# Side-chain requirements of a minibinder against an adhesin protein E-like domain

## The starting design

The target is a surface-adhesin protein E-like domain-containing protein from Pasteurellaceae, and the sequence used may cover only one domain of it. The binder is a 91-residue minibinder. All structures and binding outcomes described here are computed predictions, not experimental measurements.

Target sequence: MKKVFLSCAMILALNACTSQHSQMVDLVTPKEPAEGFVQVLAEKDYYIDSASIWIDNQSPEVINFDMVTNLSKGQLGFKDHPNEIGKSIRSHKNVNCKTNTYSRTGEMVYSRFWGEGVELKRHRQLYKTTDIIEGSSLDTVAKVMCANFYRPQAPK

Starting binder sequence: SLEEIYRRKSKENTILTLIVARKNGMSHKVTVNLAKKLRAALDKAMYEMSKTDSPEEREAILAKNEKEKKKIVAQAIKASKEEKKRLAAAQ

Structure prediction before any mutation:
Amino acid sequence: MKKVFLSCAMILALNACTSQHSQMVDLVTPKEPAEGFVQVLAEKDYYIDSASIWIDNQSPEVINFDMVTNLSKGQLGFKDHPNEIGKSIRSHKNVNCKTNTYSRTGEMVYSRFWGEGVELKRHRQLYKTTDIIEGSSLDTVAKVMCANFYRPQAPK
Amino acid sequence: SLEEIYRRKSKENTILTLIVARKNGMSHKVTVNLAKKLRAALDKAMYEMSKTDSPEEREAILAKNEKEKKKIVAQAIKASKEEKKRLAAAQ
């Protein structure tokens, strides 16, 4: 009776194990920032992509930019891209210079470092506006962005 | 166009500010002040370029701005060192 139960359970466990999903692969992340990338957290491969910075002239207080994380654990198992490795995450973000708030509107996995190559997955994010904590690294980034890009318009 | 130059130079100033701040361990206050001074110098260059259509004159104005940015960065690094000395003495 015990041996029959073990055999059935082992067969079922093997079938579940053969239903493979994403695994991780160790990667060596780049030592030097790619051109136009600036590291914002010393302990992480977390960068601003300066080429991604843009302002809508209709909303000059809102500075849009991408942040990129290079992955030391490459992602696998993308259904539409079975031979690709997820090497970086690109996050679409903005800061509002009038309200001192921040939001994240998109997050994508890419097949190359630096948020480049094929977009392998898009993670839906609930739009969320968050107060920027004074003195944080994000606050410094936001204030630098605002000092360099925010051009207040004259009252109409 | 001047708008394209301004956008490009604003991106360069953002990169420069963040790189210099990280390399020198600058405080939030010193970092933001560096960004503001670089912006003021760029706005001055943009104003000067708005007074001429000459590509040679605009190139000279941009070269002058690059020299001024180097002075602004050097002053910010000095200000960062002085701030660190003051804070250490207060402990």

The binder meets the target with two helices. On helix 1, S10, K11, T14 and T17 lie against a largely nonpolar surface made up of target I53, V144, M145 and F149. Further along, I15 touches target S50, while L18, I19 and R22 reach a target strand carrying V38 and Q39. Helix 2 places H28, T31, V32, A35 and R39 along the target helix that includes D139, T140, K143, V144 and A147.

Each design is made from the current lead, meaning the best design so far, and is compared with it. Edits always refer to binder positions.

## Contacts along the target helix and strand

The first design carries R39K on helix 2. The original arginine hydrogen-bonds to the backbone of target A147 and Y150 and rests against A147 and R151. This edit is expected to reduce affinity. Lysine still touches both A147 and R151, with its positive charge near the latter, but the two backbone bonds are gone. Charge alone is probably not enough here, since arginine's longer, branched end can donate hydrogen bonds in a geometry that a single amino group cannot match.

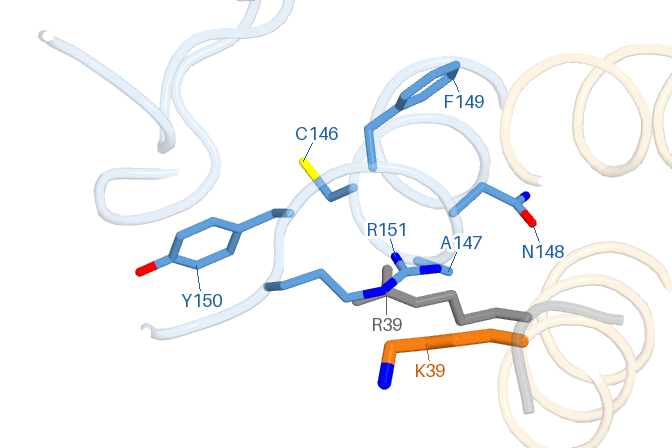
R39K beside target A147, Y150 and R151, with the old side chain in gray, the new one in orange and target residues in blue. These views use one predicted model apiece and draw its polar contacts as dashes; the text follows the consensus of the predictions, so the two can differ.

L18H alters a helix 1 leucine that spans target V38 on the strand and V144 on the helix. A large loss of affinity is predicted, and the binder can no longer be placed on the target with confidence. A flat, polar imidazole is likely a poor substitute for a flexible hydrocarbon between two valines.

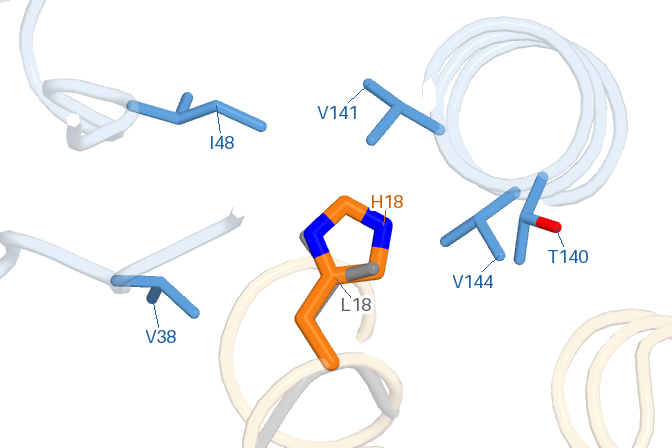
L18H, laid onto the earlier design's pose, near target V38, I48 and V144.

T17M+A35N changes one residue on each of binder helices 1 and 2, and both original residues touch target V144. Together the edits are expected to reduce affinity sharply. No reliable binding arrangement emerges. Both replacements are larger than the originals and may crowd the valine, but their separate effects are unknown.

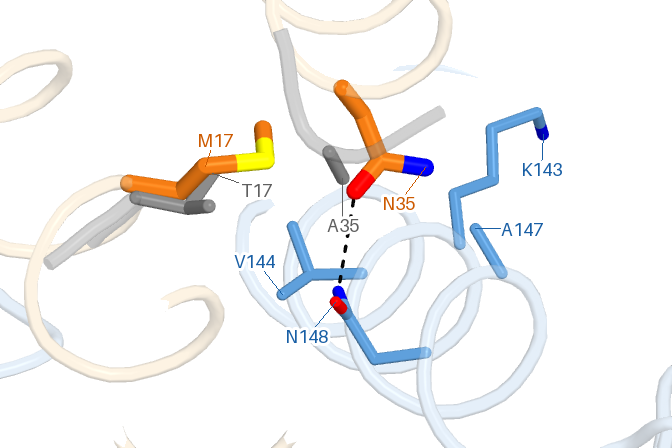
T17M+A35N near target K143, V144, A147 and N148.

In L18N+A35I, the leucine contacting target V38 and V144 becomes an amide, and the alanine against V144 becomes a branched hydrocarbon. Predicted affinity falls steeply, and the modelled placement is uncertain. Lost nonpolar contact at position 18, excess bulk at 35, or both could be responsible.

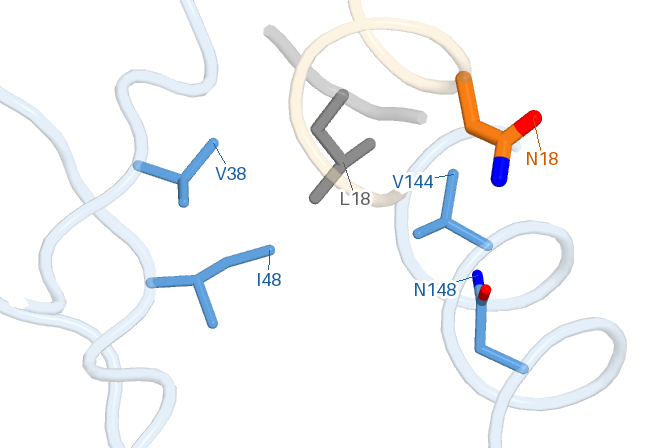
L18N, from L18N+A35I, near target V38, I48 and V144.

L18E+K36A puts an acid in place of the same leucine and shortens a helix 2 lysine that only grazes target A147. This design is expected to bind far more weakly than the current lead, and it yields no dependable model of the complex. Burying a carboxylate between target V38 and V144 would be costly, which makes L18E the likelier cause, although neither edit is tested alone.

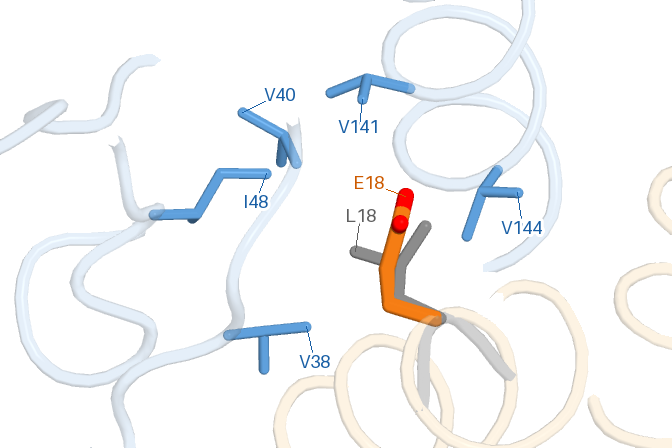
L18E, from L18E+K36A, laid onto the earlier design's pose near target V38, I48 and V144.

I15L exchanges the helix 1 isoleucine resting on target S50 for its isomer. The edit is expected to reduce affinity greatly, leaving the binder without a well-defined position. Size and hydrophobicity are essentially unchanged, so the location of the side-chain branch may matter. The contact with S50 does not by itself explain so large an effect.

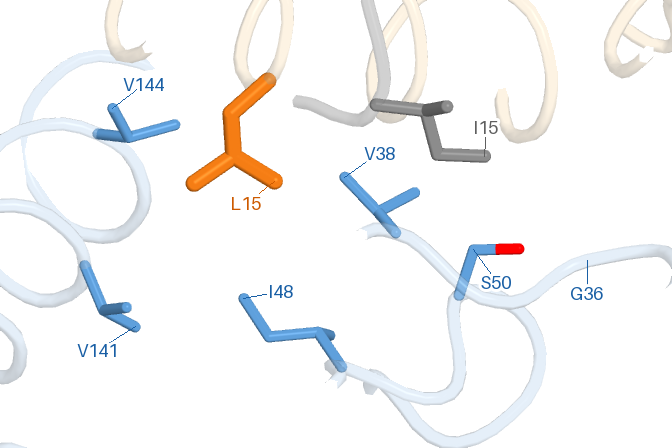
I15L near target G36, V38, I48 and S50.

H28W enlarges a helix 2 residue that touches target D139, T140 and K143 and hydrogen-bonds to T140. Much weaker binding is predicted, and the placement is again uncertain. The indole may be too large for this polar end of the target helix, or unable to reproduce the histidine's hydrogen bond.

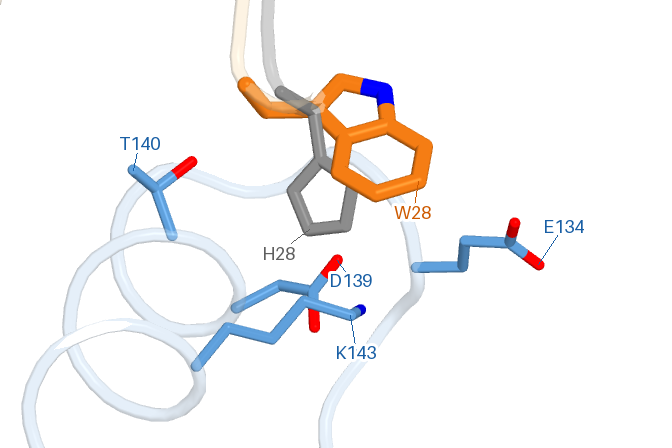
H28W near target D139, T140 and K143.

## The target strand and the loop around I53

I19R replaces a helix 1 isoleucine that leans on target V38. It is expected to enhance affinity, and the design becomes the current lead. The arginine hydrogen-bonds to the backbone of target F37. A long side chain with a polar tip plausibly suits this spot, where the strand offers backbone groups as well as a nonpolar side chain.

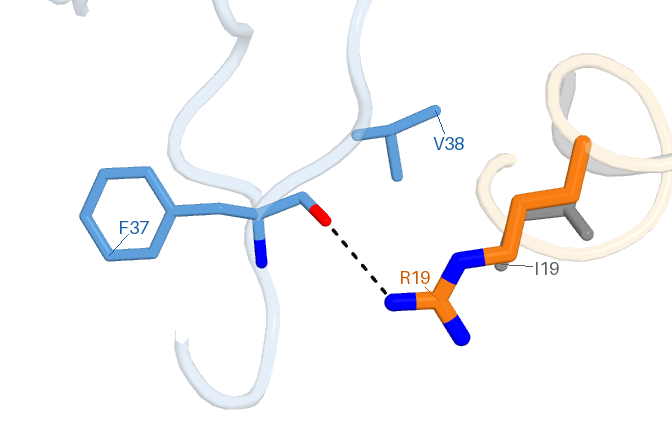
I19R beside target F37 and V38.

R7F+P55E pairs an edit on helix 1, where R7 only brushes target N57 and F149, with one on helix 3, where P55 has no consistent target contact. Predicted affinity rises, and both edits are carried forward with I19R. F7 settles against target I53, I55 and F149, whereas binder E55 remains without a lasting contact. An aromatic ring covering that hydrophobic patch is the more direct explanation, but neither edit is isolated, and P55E could act through the binder's own fold.

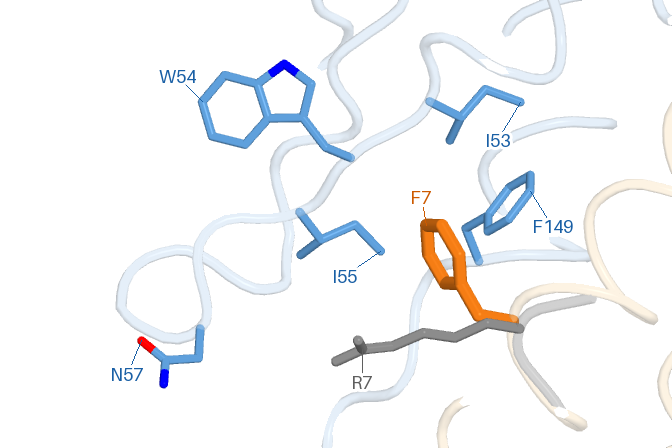
R7F, from R7F+P55E, near target I53, I55 and F149.

L18E+R22E introduces two acids into helix 1. In the current lead, L18 contacts target V38 and V144, while R22 lies against Q39 and A42 and hydrogen-bonds to Q39. The pair is expected to reduce affinity substantially. E18 retains only V38, and E22 loses Q39 and scarcely reaches A42. Hydrogen bonds from binder Y6 and S10 to target R151 also disappear, as does a contact that R19 makes with V38 in the lead. The result fits a need for hydrophobic contact at position 18, though the loss of R22 may contribute.

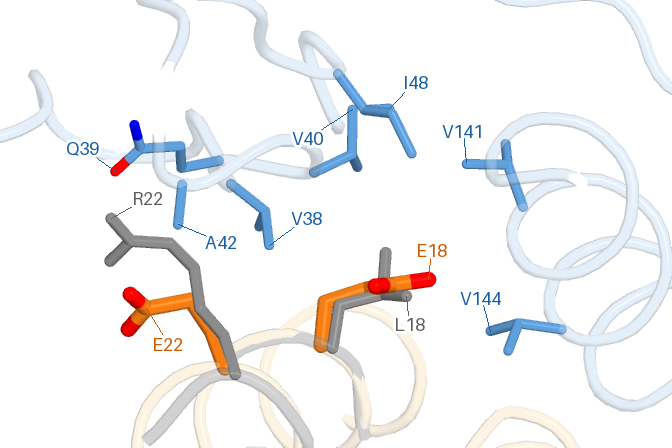
L18E+R22E near target V38, Q39, A42 and V144.

R19Q revisits the arginine that bonds to the target F37 backbone and touches V38. Affinity is expected to stay about the same, and the current lead keeps R19. Glutamine holds the V38 contact without the backbone bond, and binder T14 picks up a contact with target M145. Neither that bond nor a positive charge therefore seems essential. What arginine and glutamine share, and isoleucine lacks, is a flexible stem with a polar end.

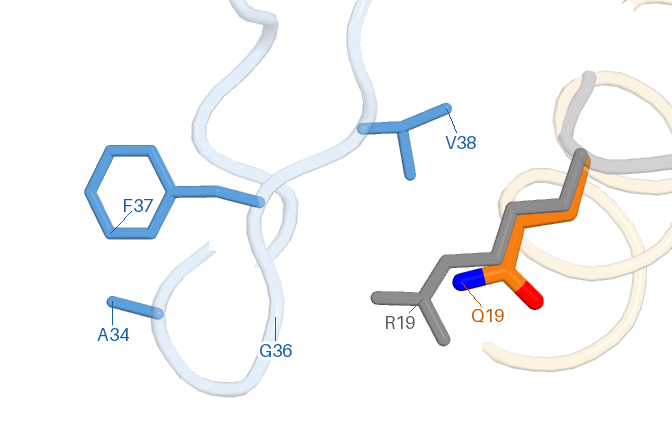
R19Q beside target F37 and V38.

## The target helix from T140 to F149

T31W substitutes a large aromatic residue for the helix 2 threonine that sits against target T140. The expected result is a severe drop in affinity, with no trustworthy placement of the binder. The helices probably approach too closely here to accommodate an indole.

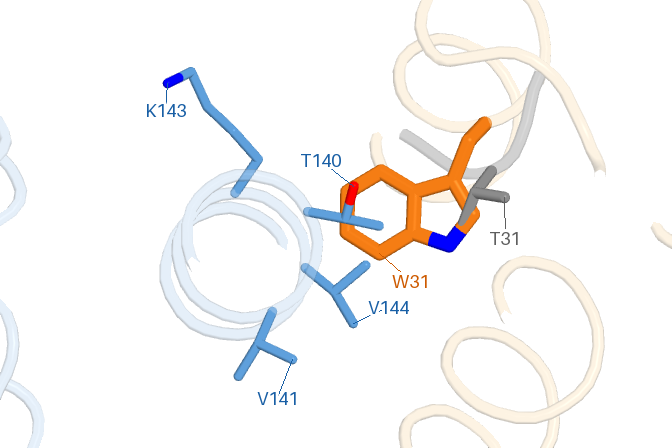
T31W, laid onto the earlier design's pose, near target T140, K143 and V144.

A35Q changes the alanine facing target V144, this time with no accompanying edit. It is expected to reduce affinity markedly. Yet glutamine touches V144, A147 and N148 and hydrogen-bonds to N148. The binder's S10 backbone and R39 also gain interactions with N148, and T14 gains one with M145. These added contacts do not explain the loss. One possibility is that anything larger than alanine strains the fit between the helices, which would also agree with the designs containing A35N and A35I.

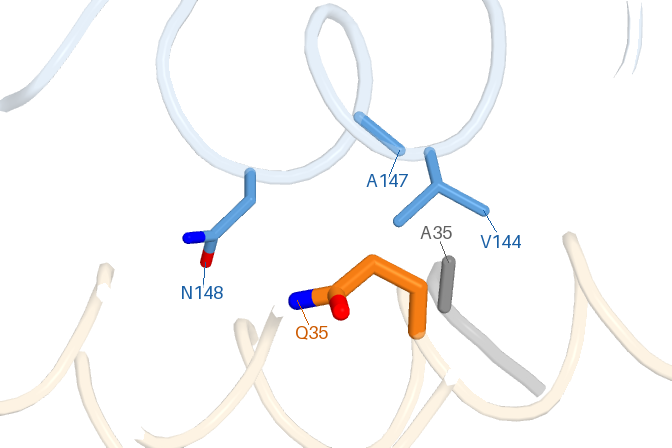
A35Q beside target V144, A147 and N148.

N13S shortens a helix 1 asparagine that makes only glancing contact with target N148. Predicted affinity is essentially unchanged, and the edit is not retained. Serine is just as marginal a partner for N148, while binder T14 again touches target M145. Position 13 appears to lie at the rim, where either small polar residue serves.

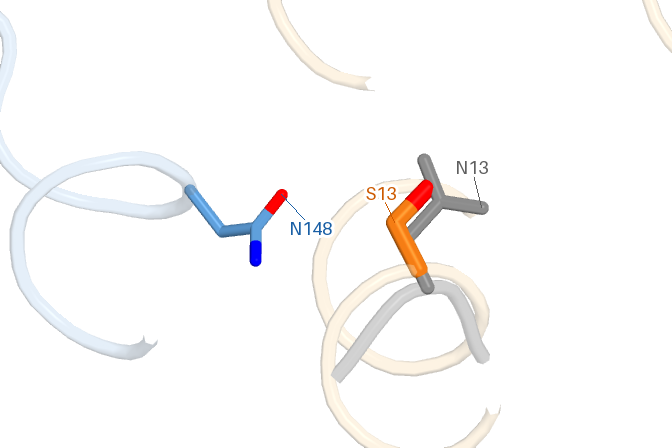
N13S beside target N148.

S10A removes a helix 1 hydroxyl. In the current lead, the serine hydrogen-bonds to the target N148 backbone and to R151, and it touches F149. The edit is expected to leave affinity much as it is, so S10 stays. Alanine nestles against N148 and F149, binder Y6 gains a bond to the N148 backbone, and T14 contacts M145. These adjustments may offset the lost bonds, or the serine's bonds may add little to begin with.

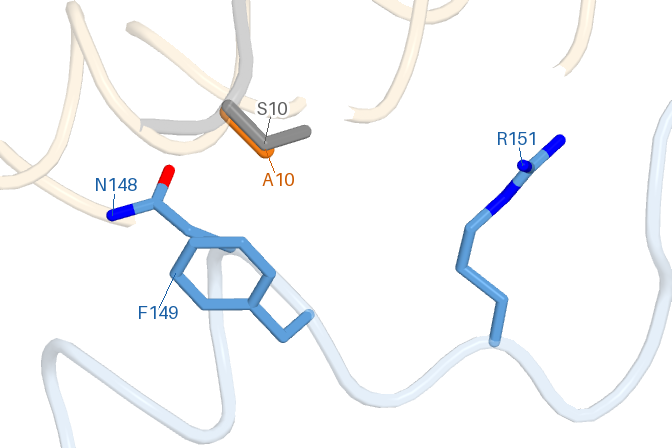
S10A near target N148, F149 and R151.

T14F places an aromatic ring on helix 1, where the current lead's threonine hydrogen-bonds to target N148. This edit is expected to enhance affinity and is carried forward. F14 contacts target I48, I53, V144, M145, N148 and F149, although the bond from binder Y6 to R151 and the contact from R19 to V38 are lost. The ring likely fills a hydrophobic pocket that threonine leaves partly empty, outweighing the interactions given up.

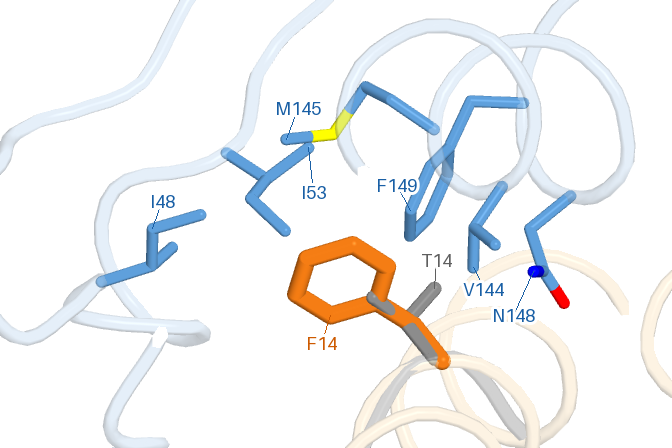
T14F among target I48, I53, V144, M145, N148 and F149.

## The resulting interface

The best design overall combines R7F+T14F+I19R+P55E. It is expected to bind far more strongly than the starting design, and its interface is modelled with confidence.

Final binder sequence: SLEEIYFRKSKENFILTLRVARKNGMSHKVTVNLAKKLRAALDKAMYEMSKTDSEEEREAILAKNEKEKKKIVAQAIKASKEEKKRLAAAQ

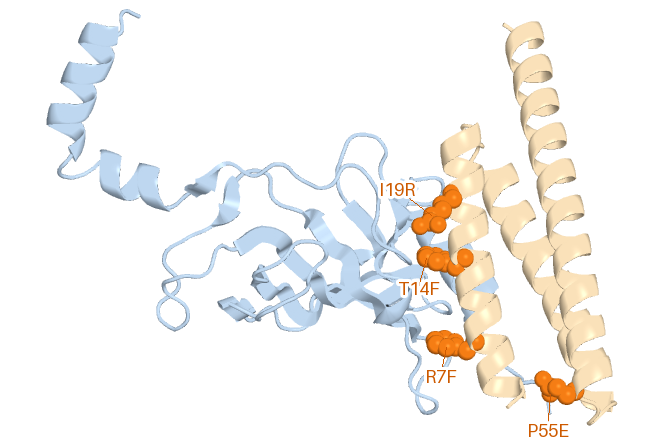
The whole final complex, with the target in pale blue, the binder in pale orange and side chains that differ from the start as orange spheres.

The predictions favor a hydrophobic face on binder helix 1. Phenylalanine at 14 occupies the pocket bounded by target I48, I53, V144, M145 and F149. Phenylalanine at 7 extends the coverage to target I55, though its benefit is seen only together with P55E. Leucine at 18, bridging V38 and V144, is preferred to every polar or charged replacement tried, and isoleucine is strongly preferred to leucine at 15.

Along helix 2, the predictions favor compact residues where the target helix comes close: threonine at 31 against T140 and alanine at 35 against V144. Histidine at 28 and arginine at 39 anchor this stretch with hydrogen bonds to target T140 and to the backbone of A147 and Y150. There is more freedom at binder position 19, which accepts arginine or glutamine, at 10, which accepts serine or alanine, and at 13, which accepts asparagine or serine.

The changes to avoid, on these predictions, are polarity at 18, tryptophan at 28 or 31, a larger residue at 35 and lysine at 39. Added bulk is favored where the target offers a nonpolar pocket to receive it, and additional contacts alone do not ensure higher predicted affinity.